# Reshaping a nanobody against a ferredoxin-type domain

An arginine, long and positively charged, stood among the valines of a beta sheet at the site we will look at. The target was a 2Fe-2S ferredoxin-type domain-containing protein from Betaproteobacteria, and the binder was a nanobody. Every structure and binding outcome here was computed, and none was measured.

Target sequence: MTRIRFVSEGGQLLNESDAQPGDNLLDIARLADVPLHWRCGQGTCGTCKVRIVAGMDMPQRPGRKERNVLLRAGVISQELAGQGEWREAQPWRLACHLLVEERDWVVSCPDF

Starting nanobody: EVQLVESGGGLVQAGGSLRLSCVASGISGLSLVMAWYRQPPGNERDWVATIDDTITFYADSVKGRFTVSRDNAKNTLYLQMNSLEPEDTATYYCWDNKFDIWGQGTLVTVSS

Predicted starting complex, target first:
């Protein structure tokens, strides 16, 4: 069982939830009533941006669809979008593309 | 402009201790969510510890040996490292979630 802690960019606790490895992070946030922006639920709109500020090691390997969405949203460079593995810690990710792993996470959610 | 500067790294024998400092400038106070990462030679940057205000989170490999803390009056984040092992050898970086900035890193070498 994995614990997910959602915080604002300023560090205020928004909610916590238990999850299992493989659970979709956006689904967990929605069930926990975390005020995370989302529009489509299919990972194409770029509104569910987050950072994993505890529990996630590098490198990260976002899929091509996620990278393209983040690039269009203007939150990653073209250079980063082209790298097969992301070695810069704390890049933006899309919650709808993230599957919970075994380690507990702290998820930073952007302010409205 | 906001800057982070790490210090306190050096050469230490296994079993020893070091205290790393990360001084923030260009802001009136430390962000509530800050973290330490480390990059072992020839390896990827790994998460070490996160502090959210007073709540702390640690990677399993350092839990019980390392303590992250903050001194808001000095705009300084600390990492107290005890019972150091050769596997702790790395360049240590601090990271600020709000401003998404990194320090330049400080090298810690733990000899057998």
């Amino acid at each position: 069982m994995t614990r997910i802690r959602f915080v604002s960019e300023g560090g205020q606790l928004l909610n916590e939830s238990d999850a299992q490895p493989g659970d979709n992070l956006l689904d967990i946030a929605r069930l926990a009533d975390v005020p995370l922006h989302w529009r489509c639920g299919q990972g194409t709109c770029g509104t569910c941006k987050v950072r994993i500020v505890a529990g996630m090691d590098m490198p990260q390997r976002p899929g091509r669809k996620e990278r393209n969405v983040l690039l269009r949203a203007g939150v990653i460079s073209q250079e980063l979008a082209g790298q097969g593995e992301w070695r810069e810690a704390q890049p933006w990710r899309l919650a709808c593309h993230l599957l919970v792993e075994e380690r507990d996470w702290v998820v930073s959610c952007p302010d409205f | 402009e906001v800057q982070l500067v790490e210090s306190g790294g050096g050469l230490v024998q296994a079993g020893g201790s070091l205290r790393l400092s990360c001084v923030a400038s260009g802001i009136s106070g430390l962000s509530l969510v800050m973290a330490w990462y480390r990059q072992p030679p020839g390896n990827e940057r790994d998460w070490v510890a996160t502090i959210d205000d007073t709540i702390t989170f640690y990677a399993d490999s350092v839990k019980g040996r390392f303590t992250v803390s903050r001194d808001n009056a000095k705009n300084t984040l600390y990492l107290q490292m005890n019972s150091l092992e050769p596997e702790d050898t790395a360049t240590y970086y601090c990271w600020d979630n709000k401003f998404d900035i990194w320090g330049q890193g400080t090298l810690v070498t733990v000899s057998s």

Numbering runs sequentially along each chain, without antibody conventions. Swaps were always in the nanobody, and the residues they touched belonged to the target. Each design was built on the best so far, its parent.

## 1. Positions 52 and 97

We began with Asp52→Trp in CDR2 and Asn97→His in CDR3. The aspartate had formed a salt bridge with target Arg5, and the asparagine a hydrogen bond with Ser108. Carrying both, the binder improved in predicted binding and became the parent.

Trp52 lay against Arg5, Val7 and Leu13 and hydrogen-bonded to the Gly11 backbone. His97 kept the Ser108 bond and added Val53. Covering more nonpolar surface probably outweighed the lost salt bridge, though the credit could not be divided.

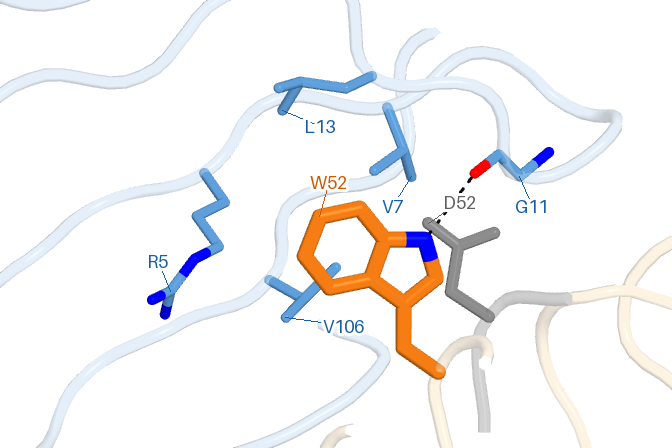
Asp52→Trp, with the old side chain gray, the new one orange, and target Arg5, Val7, Gly11, Leu13 and Val106 blue. The close-ups each come from a single predicted structure, whose polar contacts are dashed; the text goes by what most predictions agree on, which may be fewer bonds.

## 2. Positions 28 and 99

Ser28→Thr in CDR1 and Phe99→Tyr in CDR3 changed residues with no lasting hold on the target. With these in place, predicted binding was stronger, and both were kept.

Neither newcomer engaged the target. The backbone of framework Arg45 gained a hydrogen bond to target Arg87, but the contacts offered no direct explanation.

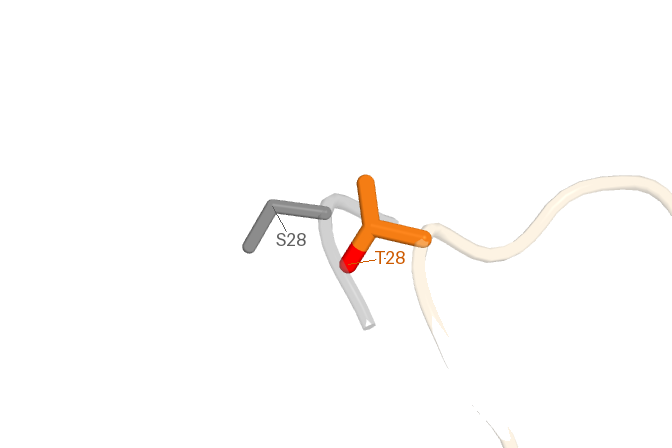
Ser28→Thr, with no target residue near enough to draw.

## 3. Positions 55 and 98

Next came Ile55→Val in CDR2 and Lys98→Leu in CDR3. The isoleucine had grazed target Arg5, while the lysine had no regular partner. Computed affinity turned out higher, making this the parent.

Val55 still grazed Arg5, and Leu98 brushed Glu9 and Gly10. Such faint contacts left the reason uncertain.

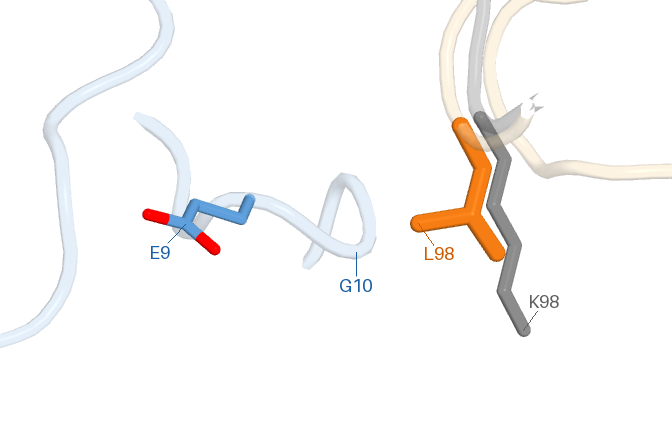
Lys98→Leu beside target Glu9 and Gly10.

## 4. Positions 29 and 56

Gly29→Glu in CDR1 and Thr56→Leu in CDR2 replaced residues that stood clear of the target. The pair was roughly neutral for predicted binding, so the parent stayed.

The new side chains also found no partner, which probably explained the indifference.

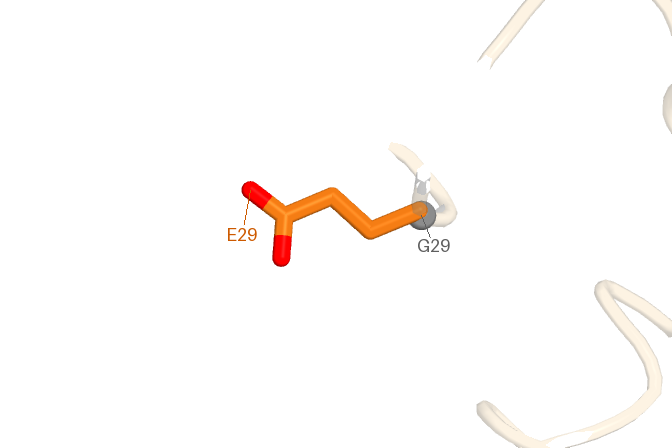
Gly29→Glu, with no target residue within drawing range.

## 5. Positions 52 and 57

Trp52→Leu and Phe57→Tyr were both in CDR2. The parent's tryptophan touched target Arg5, Val7, Leu13, Val106 and the Gly11 backbone; its phenylalanine covered Ala54, Gly55, Asp104 and Val106. Carrying these swaps, the binder was essentially unchanged in modelled binding, and neither was adopted.

Leu52 held Arg5, Val7 and Val106, while the binder's Leu32 picked up Leu13. Tyr57 gave up Gly55 but hydrogen-bonded to Arg5. The nonpolar patch apparently stayed well enough covered.

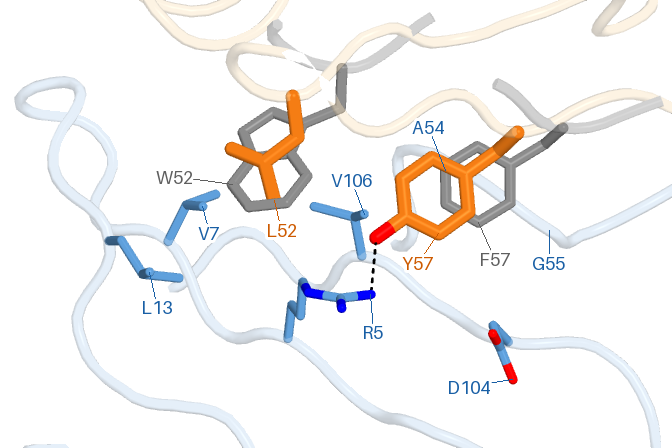
Phe57→Tyr and Trp52→Leu among target Arg5, Val7, Leu13, Ala54 and Val106.

## 6. Positions 52 and 57

Trp52→Glu and Phe57→Glu replaced the two rings that met over target Val106. With the glutamates in place, predicted binding was far weaker, and the design was dropped.

No reliable bound arrangement emerged. Although target Arg5 was nearby, burying carboxylates against valine and alanine was probably too costly.

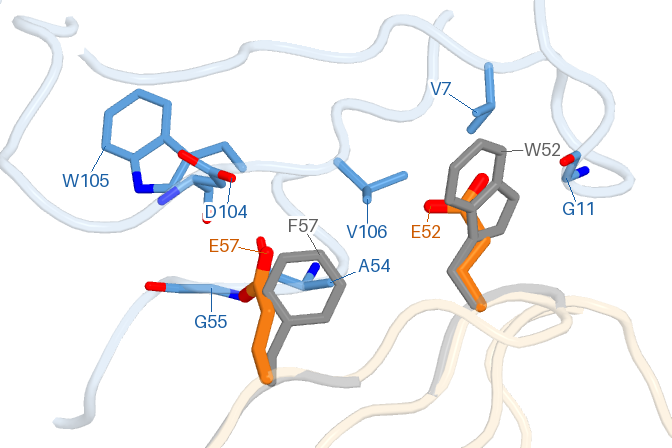
Trp52→Glu and Phe57→Glu overlaid on the parent's pose, near target Val7, Ala54, Asp104 and Val106.

## 7. Positions 52 and 55

Here Trp52→Leu, on the target's Val7 patch, accompanied Val55→Thr, at the fringe of Arg5. Predicted affinity came out about the same, and the parent stood.

Thr55 merely skimmed Arg5. Leu52 repeated its earlier contacts, and binder Leu32 again reached Leu13, suggesting that a neighbor could compensate for the smaller side chain.

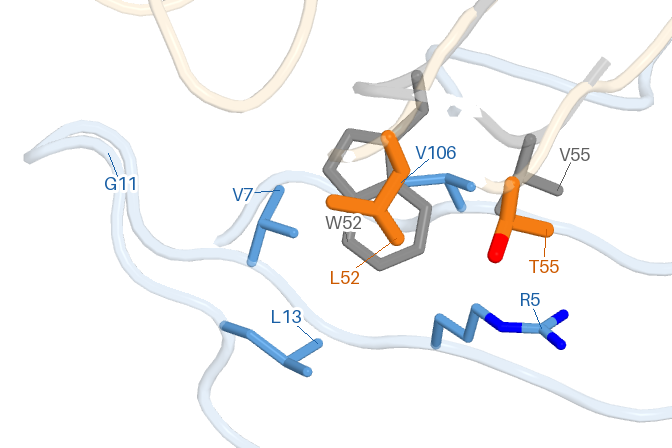
Trp52→Leu and Val55→Thr near target Arg5, Val7, Leu13 and Val106.

## 8. Positions 57 and 58

Phe57→Gly removed the ring over target Ala54 and Val106, and Tyr58→Phe altered a CDR2 residue that grazed Arg103. Together they were a large loss for predicted binding and were discarded.

The complex could not be modelled with confidence. Glycine, flexible and lacking a side chain, was the likelier cause, though the missing hydroxyl might also have mattered.

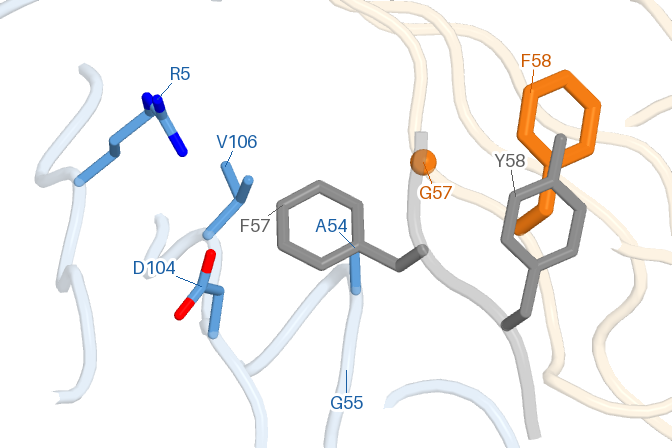
Phe57→Gly and Tyr58→Phe near target Arg5, Ala54, Gly55 and Val106.

## 9. Positions 32 and 59

Leu32→Arg changed a CDR1 residue resting on target Gly11 and Gln12; Ala59→Met changed a CDR2 residue just reaching Arg103. Carrying both, the binder was severely impaired in computed binding, so the parent remained.

Arg32 hydrogen-bonded to the Gly11 backbone but lost Gln12, and Met59 found no stable partner. Binder Trp47 left Asp57 and Arg103, and Trp52 left Val106. The longer side chains may have unseated the nanobody.

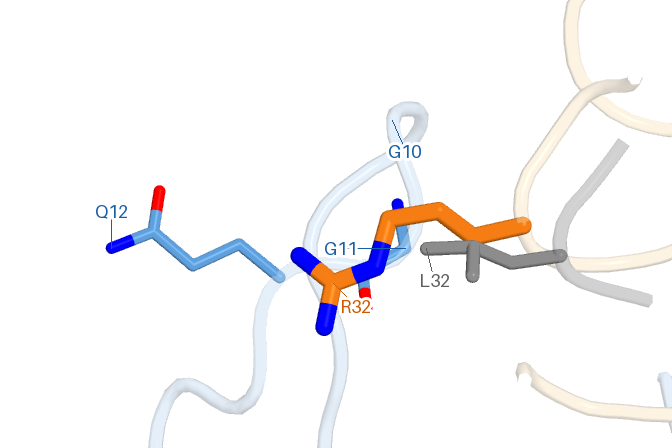
Leu32→Arg beside target Gly10, Gly11 and Gln12.

## 10. Positions 58 and 97

We then had Tyr58→Gln and His97→Asn. The tyrosine skimmed target Arg103; the histidine by now touched Val53 and hydrogen-bonded to Gln90 and the Glu9 backbone. With these swaps, predicted binding was much weaker, and neither was kept.

Gln58 still skimmed Arg103, but Asn97 retained only the Glu9 bond. The histidine ring probably spanned a gap that asparagine could not, although Gln58 may have shared the blame.

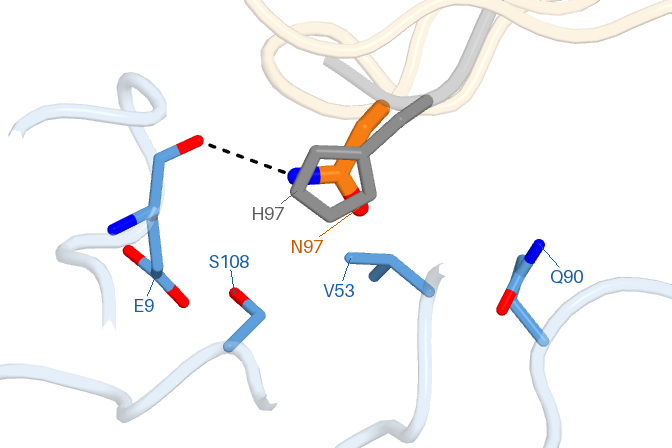
His97→Asn among target Glu9, Val53, Gln90 and Ser108.

## 11. Positions 33 and 98

Val33→Ile enlarged a CDR1 residue touching target Val53, and Leu98→Lys restored the lysine near Glu9 and Gly10. Modelled affinity turned out lower, and the pair was set aside.

Ile33 added Gly11 and Lys98 only brushed Glu9, while binder His97 lost its packing against Gln90. Either swap might have nudged CDR3.

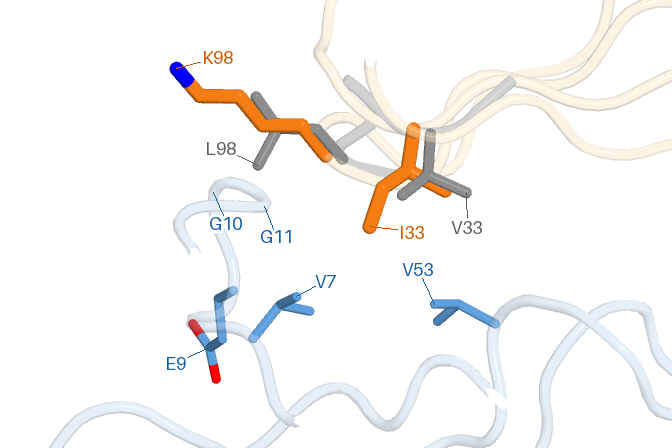
Val33→Ile and Leu98→Lys near target Glu9, Gly10, Gly11 and Val53.

## 12. Positions 57 and 95

Phe57→Tyr, over target Ala54 and Val106, was paired with Trp95→Phe, a CDR3 position against Ala89 and Gln90. The combination was about neutral for predicted binding and did not replace the parent.

Tyr57 held Ala54 and Val106 and again bonded to Arg5, while Phe95 kept both of the tryptophan's partners. These rings seemed adequate substitutes.

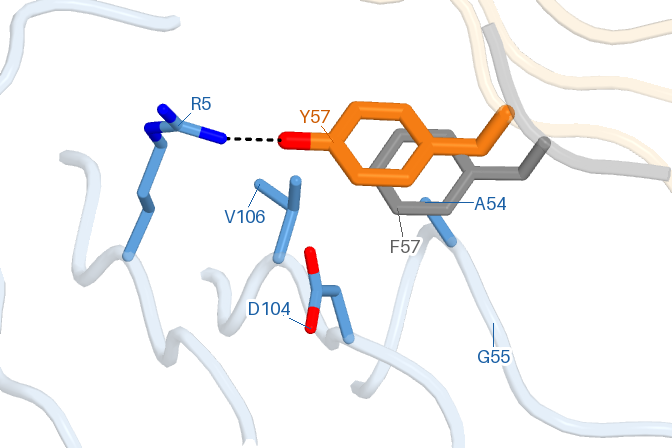
Phe57→Tyr with target Arg5, Ala54, Gly55, Asp104 and Val106.

## 13. Positions 57 and 95

Phe57→Trp and Trp95→Tyr revisited those rings, on the target's Ala54 and Ala89 surfaces respectively. Carrying them, the binder was impaired in predicted binding, and the parent was retained.

Trp57 kept most contacts and hydrogen-bonded to the Asp104 backbone. Tyr95, however, abandoned Ala89 and Gln90 and only grazed Arg51. Since phenylalanine had fitted there, the hydroxyl was a plausible cause, though it was never tested alone.

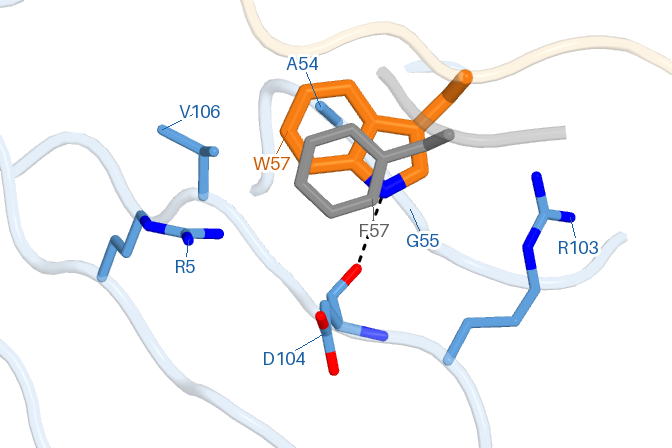
Phe57→Trp with target Ala54, Gly55, Asp104 and Val106.

## 14. Positions 52 and 58

Trp52→Val shrank the residue spanning target Arg5, Val7, Leu13 and Val106, while Tyr58→Gln changed the one near Arg103. With both in place, computed binding was far weaker, and they went no further.

Val52 reached only Val106, and Gln58 drifted out of contact. Valine was probably too short, but Gln58 had now featured in two steep declines.

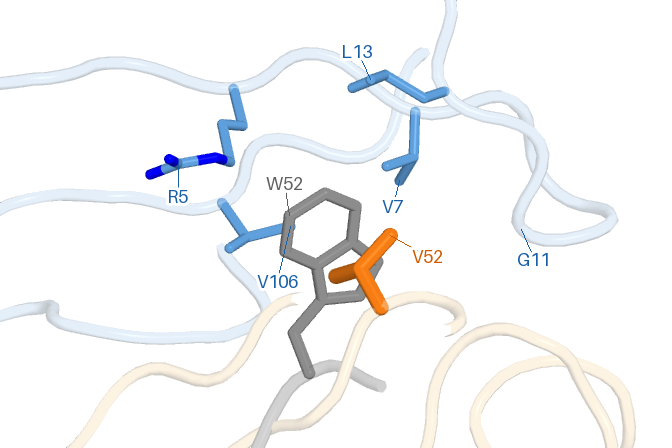
Trp52→Val facing target Arg5, Val7, Leu13 and Val106.

## 15. Positions 52 and 59

Trp52→Arg replaced the ring against target Arg5 and Val7, and Ala59→Tyr added bulk near Arg103. Predicted affinity fell sharply, leaving the parent in place.

No trustworthy pose was found. Repulsion from target Arg5 was plausible, as was crowding at binder position 59, where methionine had also accompanied a large loss.

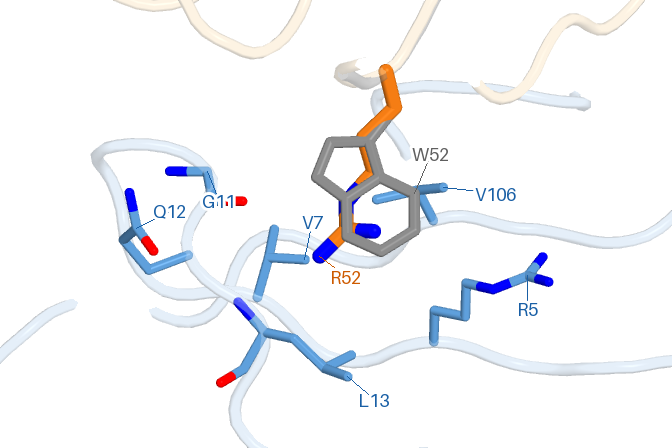
Trp52→Arg overlaid on the parent's pose, near target Arg5, Val7, Leu13 and Val106.

## 16. Positions 52 and 98

Trp52→Tyr changed the ring on the target's Val7 patch, and Leu98→Lys the residue brushing Glu9 and Gly10. They were a major loss for predicted binding and were not carried forward.

Tyr52 kept Arg5 and Val7 but lost Leu13, Val106 and the Gly11 bond. Lys98 settled against Gly10, while binder His97 left Val53. Leucine had preserved the Val106 contact, so its loss may have mattered, as may the lysine.

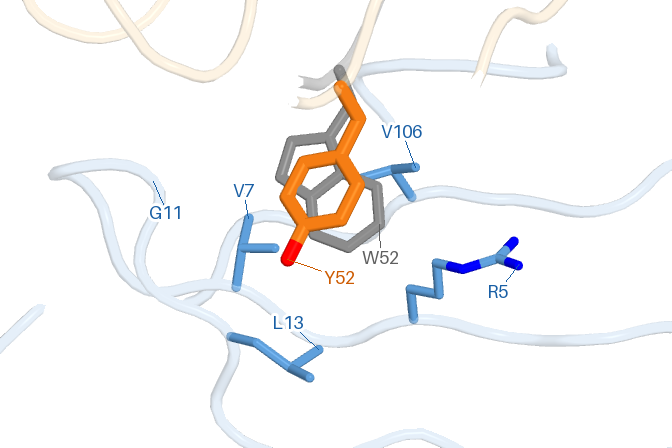
Trp52→Tyr facing target Arg5, Val7, Gly11, Leu13 and Val106.

## The resulting nanobody

The best was design 3, carrying Ser28→Thr, Asp52→Trp, Ile55→Val, Asn97→His, Lys98→Leu and Phe99→Tyr. Its interface was confidently modelled, and its predicted binding far exceeded the starting nanobody's.

Final sequence: EVQLVESGGGLVQAGGSLRLSCVASGITGLSLVMAWYRQPPGNERDWVATIWDTVTFYADSVKGRFTVSRDNAKNTLYLQMNSLEPEDTATYYCWDHLYDIWGQGTLVTVSS

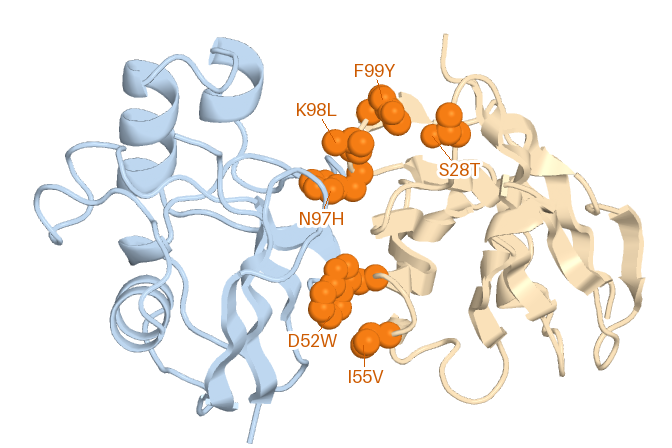
The whole final complex, target pale blue and binder pale orange, with side chains that differ from the start as orange spheres.

## What this target wanted

With the caution that swaps always came in pairs, the predictions favored nonpolar cover around the target's Arg5, Val7 and Val106: tryptophan or leucine at binder position 52, and phenylalanine or tyrosine at 57. In CDR3 they favored tryptophan or phenylalanine at 95 against target Ala89 and Gln90, histidine at 97 linking Glu9, Val53 and Gln90, and leucine at 98. At the rim, the binder's framework Glu44, Asp46 and Asp60 formed salt bridges with target Arg87 and Arg103, though these were never varied.

The predictions argued against charge, valine or tyrosine at binder position 52, glycine or glutamate at 57, tyrosine at 95 and lysine at 98. They also favored leaving the binder's Leu32, Val33, Tyr58 and small Ala59 as they were.